# Mutations in a minibinder against VspR

The target was the transcriptional regulator VspR from Vibrionaceae.

Target sequence: MAIQKVNIQQAFYDVLIERDFDNFTALQLRDAVGATSQEKRKVIELRKLVYRTLNRLINKGLIVKDHACEGKKPVYLKAESFDTANWHILDHITNDTPQSISEGTTEWLNERLEQCESDFIACLSEFETYKDLCKQAPHLNAKLQDVRSKAREQSSRLLGEIRALKIAMSIS

Starting binder sequence: SSELEMYFKKLAPRVIAGLQESGVSKKEVKKLLKKYRKKAKKAKSSREELRAEAMVKIFSIYLDFLEEEEN

Predicted structure:
């Protein structure tokens, strides 16, 4: 059984591992983490951090999201693998550096993903524009065929990149 | 229109990737296009209508992709 290296901020480690928090809503985790000491954190920033941390742990298979019936808020449970994780606490070295590295990696991947998705949409728009031009001015068809084909090919490459980034996010 | 573009941007990468991976045929895409045009006309809310219209746009583009390959 391979032990998974998992980076975690001190406040979340204190709640999830030291206090053995399990079977909780995102709000309960936010309140527990917020009580640990970060008085200057705004509610909005802490909420973002909680969801980011939960999604990362879910992607690593360490937390399971249990969807409530009837529109109740989801409950999060520790997976069996949670106890086998090799936790690396980021906050104990410096506040700026460990927290920035953990959030920076997730945000860097998200930024790359958002850029690739934006580029993909631009390629679709470019392809669609060439098709419209050819409909309105058929004499352009031969002249635009190469760039139209290249736009379609580029969209396929971007989908592959998007897939790779999503896989990278799921194992990070 | 701005809301339509938001739904299109959110849905297009996932939907088109799924169509490619599943190998959905041109005939099947035409059926989906027709289905969602109907869904847009029957929509009971603006949100439902806009989501259906975004899907129509996505399937239309994918149909054009398939027709481009035939050439």
């Amino acid at each position: 059984m391979a032990i998974q290296k998992v980076n975690i901020q001190q406040a979340f480690y204190d709640v999830l591992i030291e206090r053995d928090f399990d079977n909780f809503t995102a709000l309960q985790l936010r309140d527990a983490v917020g009580a640990t000491s970060q008085e200057k954190r705004k509610v909005i920033e802490l909420r973002k951090l909680v969801y980011r941390t939960l999604n990362r742990l879910i992607n690593k298979g360490l937390i399971v999201k249990d969807h409530a019936c009837e529109g109740k808020k989801p409950v999060y449970l520790k997976a069996e693998s949670f106890d086998t994780a090799n936790w690396h606490i980021l906050d104990h070295i410096t506040n700026d550096t460990p927290q920035s590295i953990s959030e920076g990696t997730t945000e860097w991947l998200n930024e790359r993903l958002e850029q690739c998705e934006s580029d993909f949409i631009a390629c679709l728009s470019e392809f669609e524009t060439y098709k419209d031009l050819c409909k309105q001015a058929p004499h352009l068809n031969a002249k635009l065929q190469d760039v139209r084909s290249k736009a379609r090919e580029q969209s396929s490459r971007l989908l592959g990149e998007i897939r790779a980034l999503k896989i990278a996010m799921s194992i990070s | 229109s701005s809301e339509l573009e938001m739904y299109f941007k959110k849905l297009a990468p996932r939907v088109i990737a799924g169509l490619q991976e599943s190998g959905v045929s041109k005939k099947e895409v035409k059926k989906l296009l027709k289905k969602y045009r109907k869904k847009a006309k029957k929509a009971k809310s603006s949100r439902e209508e806009l989501r259906a219209e975004a899907m129509v746009k996505i399937f239309s583009i994918y149909l054009d992709f398939l027709e481009e390959e035939e050439n």

All structures and binding outcomes below were computed by a model, and none was measured.

## Helices 1 and 3 along the target surface

The first mutant changed binder Glu49 to Lys, at a helix 3 position with no stable contact to the target. Introduced into the starting design, it produced a predicted gain in binding. Lys49 made no stable contact either, so the contacts did not explain the gain. The mutation was carried forward.

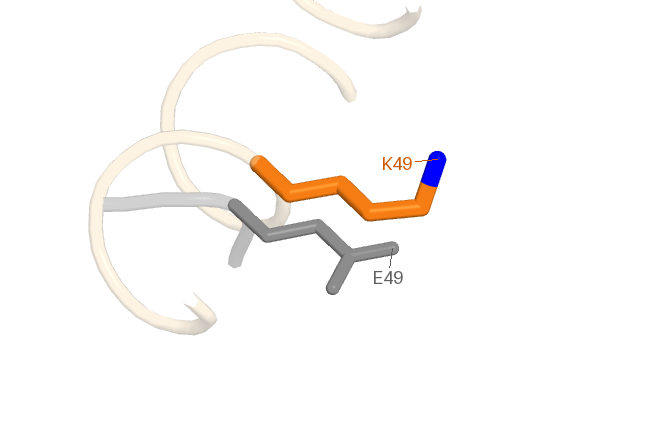
Binder Glu49 to Lys, with the old side chain gray and the new one orange; target residues, blue in close-ups, are too distant to appear here. Each close-up shows one of several predicted models, with close polar atoms joined by dashes; the text counts only contacts that most of the models share.

Binder Ile16, which lay on helix 1 against the target's hydrophobic Phe120, Leu124 and Leu159, was changed to Met. The prediction was that this did essentially nothing to binding. Met16 kept those partners in a shifted pose, while binder Phe8 moved from target Ile121 to Leu124. The patch apparently accepted another nonpolar side chain of similar size. Ile16 stayed.

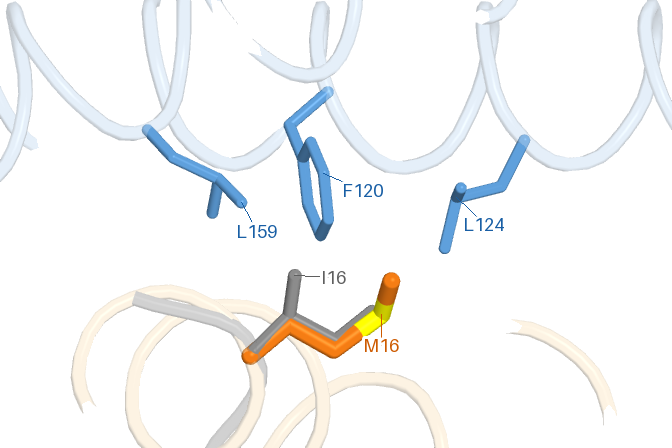
Binder Ile16 to Met, overlaid beside target Phe120, Leu124 and Leu159.

Near the end of helix 3, binder Glu68 was shortened to Asp. The glutamate had rested against target Phe127 and Arg148, forming a salt bridge with the latter. Compared with the running best, this mutant showed a gain in predicted affinity. Asp68 kept the Phe127 contact and the Arg148 bridge, and added a salt bridge to target Arg152 and a hydrogen bond to target Ser149. The shorter side chain probably placed its carboxylate where both arginines could reach it. Asp68 joined Lys49 in the running best.

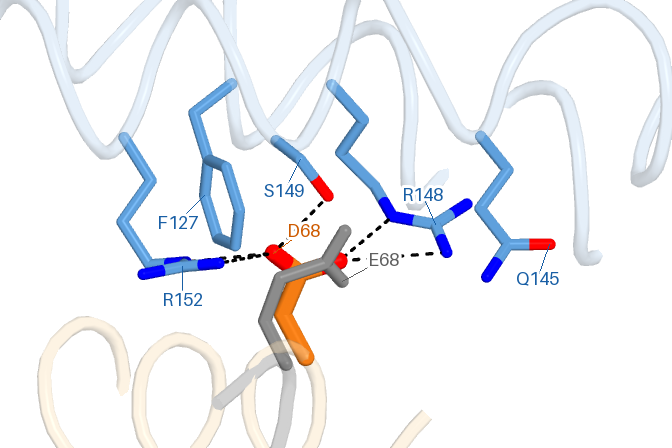
Binder Glu68 to Asp, with target Phe127, Gln145, Arg148, Ser149 and Arg152.

The next mutant combined binder Lys9 to Glu with Val24 to Pro. Lys9, on helix 1, had leaned on target Ile121, while Val24 sat in a loop without a lasting target contact. The model indicated that binding would probably be severely compromised. Glu9 still reached target Ile121, but binder Ala17 lost target Leu159 and binder Asp68 lost its hydrogen bond. The charge reversal or proline's constraint on the loop could have been responsible, and neither mutation was kept.

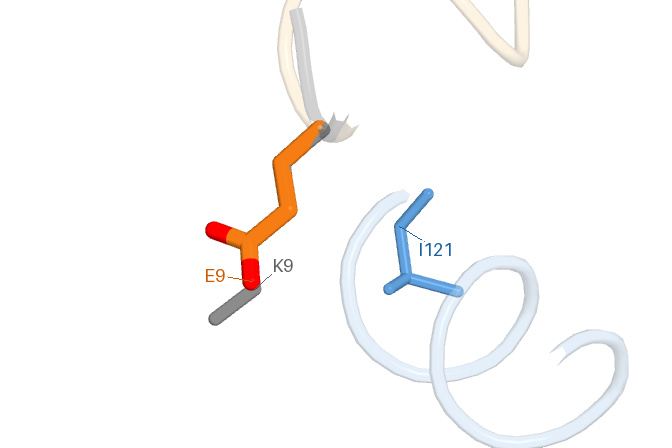
Binder Lys9 to Glu, overlaid beside target Ile121.

Binder Phe65 to Met replaced a helix 3 ring that had touched target Leu124, Phe127 and Arg152. The predicted call was no real difference. The pose shifted, and Met65 held on to target Phe127 and Arg152 but not Leu124. An aromatic ring therefore seemed dispensable when a flexible hydrophobic chain took its place. The running best retained Phe65.

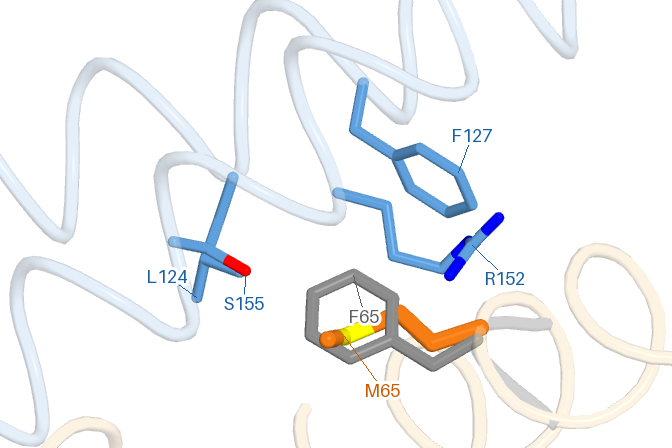
Binder Phe65 to Met, overlaid beside target Leu124, Phe127, Arg152 and Ser155.

## Around target Leu124

Binder Ala12, which only grazed target Phe120, Ile121 and Leu124 from helix 1, was changed to Leu. With this mutation, engagement of the target was predicted to be greatly impaired. The model could not place the binder reliably, leaving no new contacts to interpret. Alanine's light contact may have reflected a tight space with room for little more than a methyl group. Ala12 stayed.

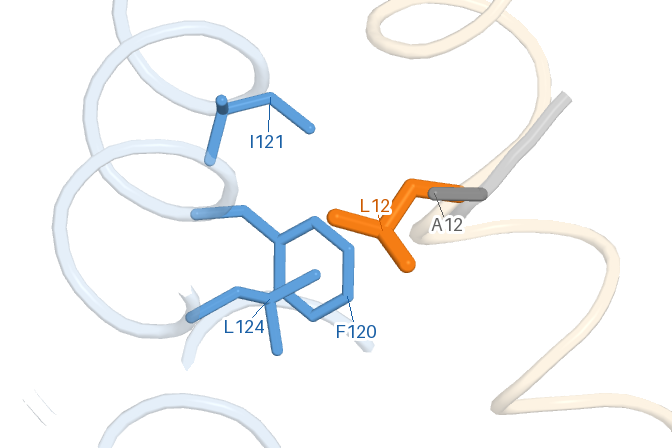
Binder Ala12 to Leu, laid onto the earlier pose with target Phe120, Ile121 and Leu124.

Binder Ile61 to Phe altered a helix 3 residue that had rested on target Glu128. Introduced into the running best, it produced a large loss in predicted binding. Again no dependable bound arrangement emerged. A rigid ring was plausibly too bulky for the space that isoleucine occupied, and the mutation was dropped.

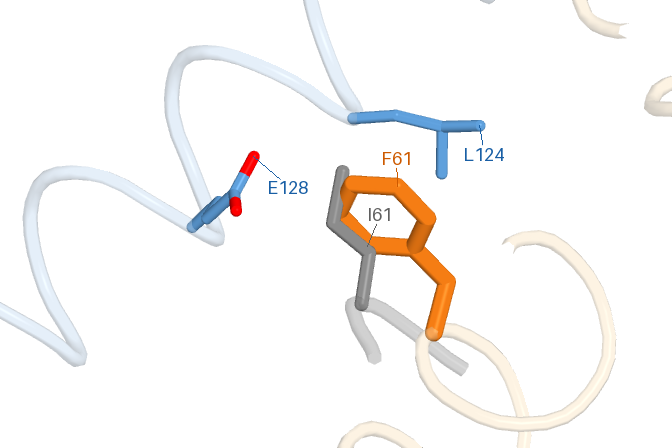
Binder Ile61 to Phe, with target Leu124 and Glu128.

## Target Arg148 and Arg152

Binder Asp68 was changed to Ser. The aspartate had bridged target Arg148 and Arg152, touched Phe127 and hydrogen-bonded to Ser149. The prediction was sharply reduced binding. Ser68 still touched target Phe127 and made a hydrogen bond to Arg152, but the salt bridges were gone. A neutral hydroxyl appeared to be a poor substitute for a negative charge beside these arginines, and Asp68 stayed.

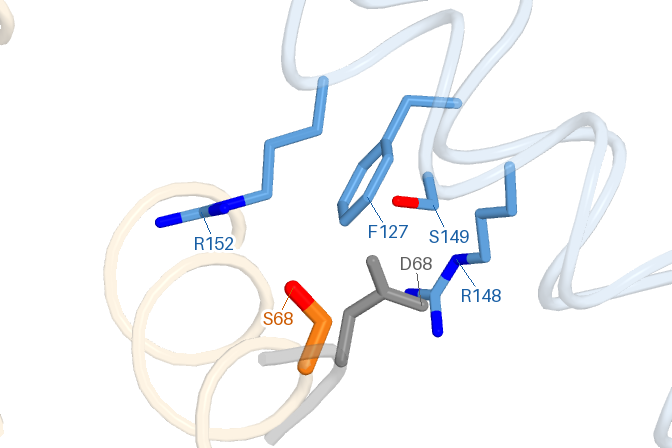
Binder Asp68 to Ser, with target Phe127, Arg148, Ser149 and Arg152.

Binder Asp68 to Gly removed the same arginine-bridging side chain altogether. Relative to the running best, the mutant showed a large loss of computed affinity and was not kept. The model found no trustworthy pose for it. As with serine, the missing carboxylate was the likely cause, and glycine may also have loosened the end of the helix.

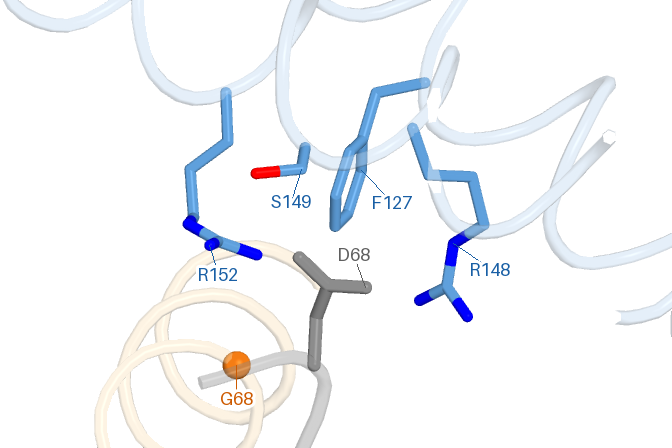
Binder Asp68 to Gly, with target Phe127, Arg148, Ser149 and Arg152.

## Helix 1 beside target Ser156 and Leu159

Binder Gln20, whose amide had formed a hydrogen bond with target Ser156, was changed to Arg. According to the model, this would probably compromise binding. Arg20 only brushed target Ser156, and in the shifted pose binder Ile16 and Ala17 both came away from target Leu159. The longer, charged side chain seemed to cost both the hydrogen bond and nearby hydrophobic packing. It was not carried forward.

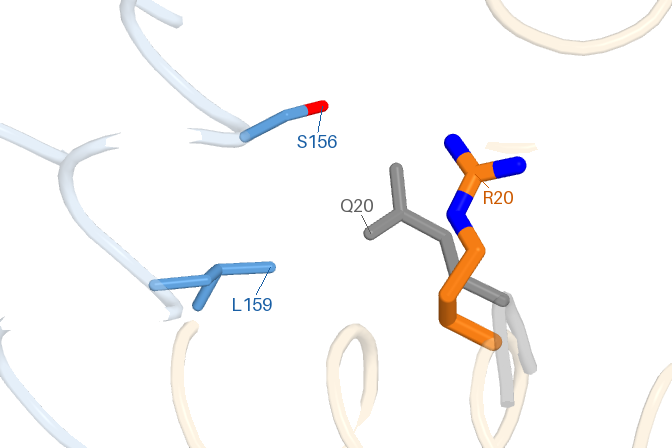
Binder Gln20 to Arg, with target Ser156 and Leu159.

Another helix 1 mutant paired binder Glu5 to Leu with Gln20 to His. Glu5 had made only glancing contact with target Ile121, while Gln20 had its bond to target Ser156. For this pair the predicted call was far worse. Leu5 found no stable partner, and His20 lay against target Leu159 without the bond to Ser156. The pose shifted, with binder Arg14 bridging to target Glu117 and binder Ile16 losing target Leu124. The lost hydrogen bond may have contributed, but the two effects could not be separated. Both mutations were dropped.

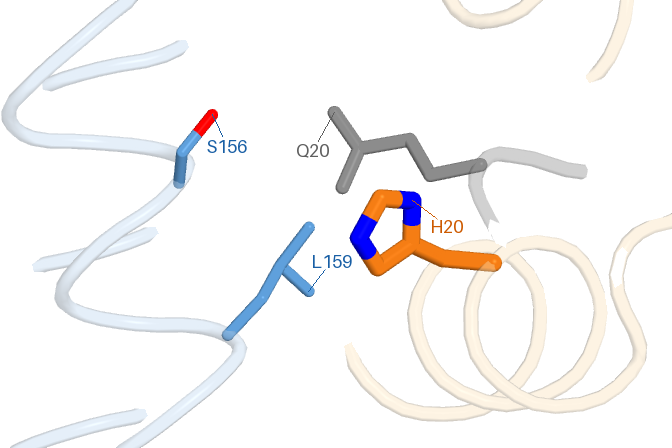
Binder Gln20 to His, with target Ser156 and Leu159.

Binder Gln20 to Asp put a short acid in place of the amide that reached target Ser156. The binder's engagement with the target was expected to be strongly impaired. Asp20 made no lasting contact, and the binder shifted, its Asp68 losing both the bridge to target Arg152 and the bond to Ser149. Every replacement tried at position 20 had lost the Ser156 hydrogen bond, suggesting that glutamine's reach and neutral amide suited the site. Gln20 stayed.

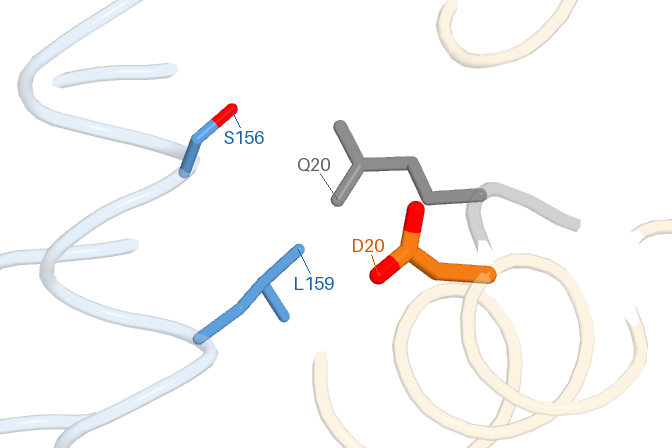
Binder Gln20 to Asp, with target Ser156 and Leu159.

Binder Ile16 to His placed a polar ring where isoleucine had met target Phe120, Leu124 and Leu159. In the running best, this produced a loss in modelled binding. His16 had no stable target contact, and the pose moved. Taken with the tolerated methionine, the result suggested that this patch needed a nonpolar partner more than one exact shape. Ile16 was retained.

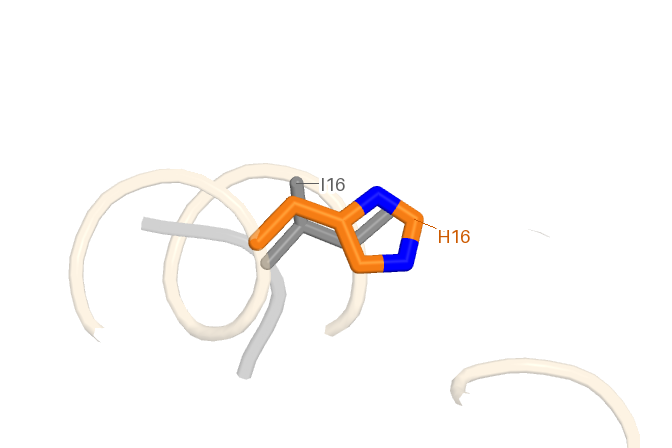
Binder Ile16 to His in overlay, with no target residue near enough to be drawn.

## Helix 3 beside target Phe127, Glu128 and Lys131

Binder Phe65 to Ile was combined with Glu67 to Arg. Phe65 had lain against target Leu124, Phe127 and Arg152, and Glu67 had formed a salt bridge with target Lys131. The prediction was reduced binding. Ile65 kept target Phe127 and Arg152 but lost Leu124, Arg67 had no regular partner, and binder Ile16 and Gln20 also lost contacts. Met65 had given up Leu124 without a clear penalty, so the broken salt bridge or isoleucine's branched shape seemed likelier causes. Neither mutation was tested alone or kept.

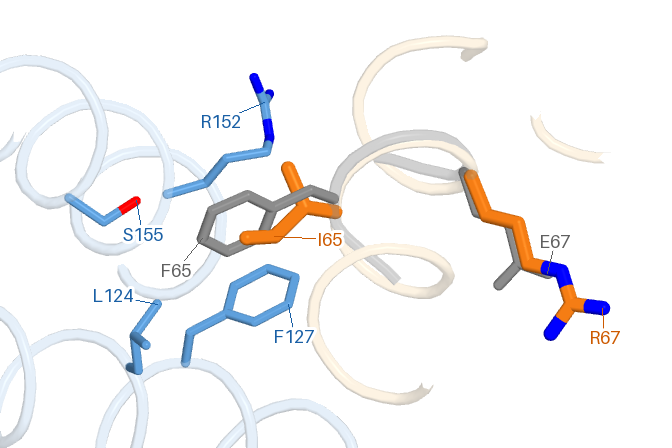
Binder Phe65 to Ile and Glu67 to Arg, overlaid beside target Leu124, Phe127, Arg152 and Ser155.

Binder Ile61 to Arg came together with Asp64 to Glu. Ile61 had touched target Glu128, while Asp64 had rested on target Phe127 and Lys131, close to the like charge of Glu128. Against the running best, the mutant showed a loss of predicted affinity. The binder adopted a different pose, in which neither new residue held a target contact. The longer side chains may not have fitted the original arrangement, in line with the result for Phe61, though their separate effects were unknown. Both were discarded.

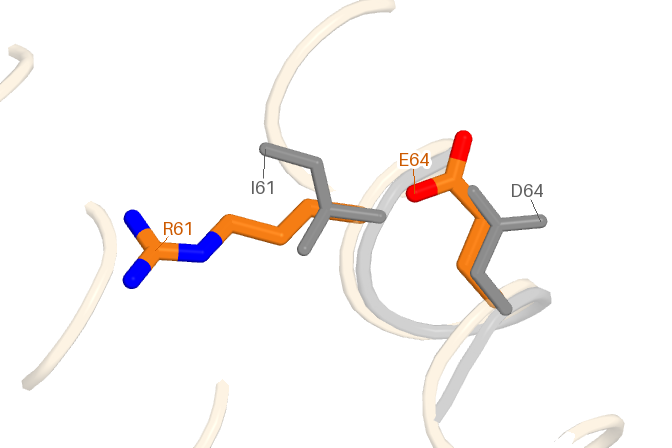
Binder Ile61 to Arg and Asp64 to Glu in overlay, with no target residue near enough to be drawn.

Binder Lys57 to Arg was paired with Asp64 to Gly. Lys57 had no stable target contact, and Asp64 sat as before against target Phe127 and Lys131, near Glu128. The model indicated that binding would probably be improved. Arg57 lay along target Glu128, forming a salt bridge with it and a hydrogen bond to target Ser125. Gly64 only skimmed its neighbours on the target, and binder Ile61 gained target Leu124. Binder Asp68 lost its bond to target Ser149 but kept its salt bridges. The new arginine contacts, relief of repulsion near Glu128, or both could have explained the gain. Both mutations entered the running best.

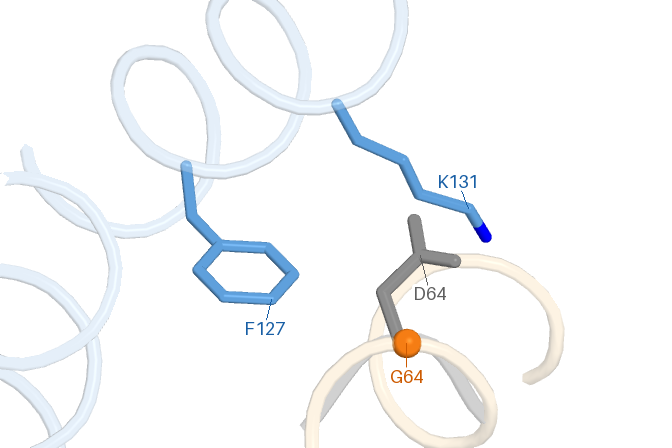
Binder Asp64 to Gly, overlaid beside target Phe127 and Lys131.

Binder Gly64 to Val was then combined with Asp68 to Ser. Gly64 had scarcely reached target Phe127 and Lys131, whereas Asp68 had touched Phe127 and bridged target Arg148 and Arg152. The computed call was far worse. Val64 settled against Phe127 and Lys131, but Ser68 made only faint contacts, and binder Arg57 lost its bond to target Ser125. Serine alone had caused a large predicted loss earlier, so the missing charge probably dominated, leaving valine's own effect uncertain. Neither was kept.

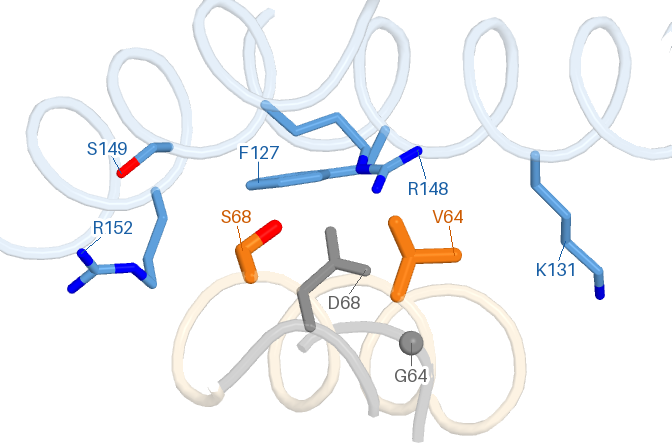
Binder Gly64 to Val and Asp68 to Ser, with target Phe127, Lys131, Arg148, Ser149 and Arg152.

## Beside target Arg152 and Leu159

Binder Ala17 to Gly on helix 1 was paired with Glu69 to Ala on helix 3. Ala17 had lightly touched target Leu159, and Glu69 had lain against target Arg152 in a salt bridge. With both mutations, engagement was predicted to be roughly preserved. Gly17 grazed target Leu159 and Arg163, and Ala69 only brushed Arg152. Binder Asp68 regained its packing with target Arg152 and its bond to Ser149, while binder Ser60 bonded to target Lys131. These contacts may have offset the lost bridge. The running best stayed unchanged.

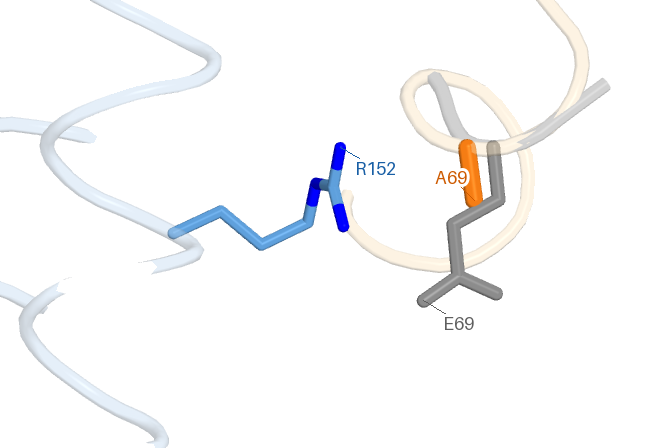
Binder Glu69 to Ala, overlaid beside target Arg152.

## The whole interface

The best design overall carried Glu49 to Lys, Lys57 to Arg, Asp64 to Gly and Glu68 to Asp. It was predicted to bind far better than the starting design, and its interface was modelled with confidence.

Final binder sequence: SSELEMYFKKLAPRVIAGLQESGVSKKEVKKLLKKYRKKAKKAKSSREKLRAEAMVRIFSIYLGFLEDEEN

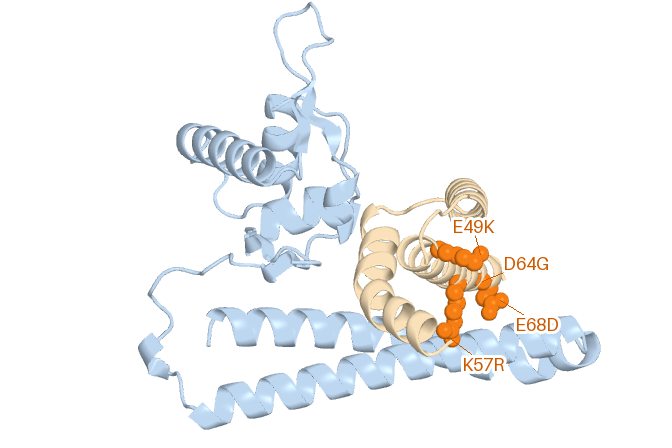
The final complex, with the target pale blue, the binder pale orange and side chains that differ from the start shown as orange spheres.

The predictions favored a nonpolar face against target Phe120, Ile121, Leu124, Phe127 and Leu159, supplied mainly by binder Phe8, Pro13, Ile16, Ile61 and Phe65, with Lys9 also resting on target Ile121. Methionine was tolerated at binder position 16 or 65. Alanine was preferred at 12 and glutamine at 20, although the glutamine's hydrogen bond was not among the final model's main contacts.

Among charged residues, the clearest predicted preference was for an acid at binder position 68, with Asp better than Glu, facing target Arg148 and Arg152. The neighbouring salt bridge from binder Glu69 appeared less important. Near target Glu128, binder Arg57 and Gly64 were favored as a pair, while binder Lys49 helped for no reason visible in the contacts. The predictions argued against added bulk at binder positions 12 and 61, a polar ring at 16, a charged residue at 20, and removal of the negative charge at 68.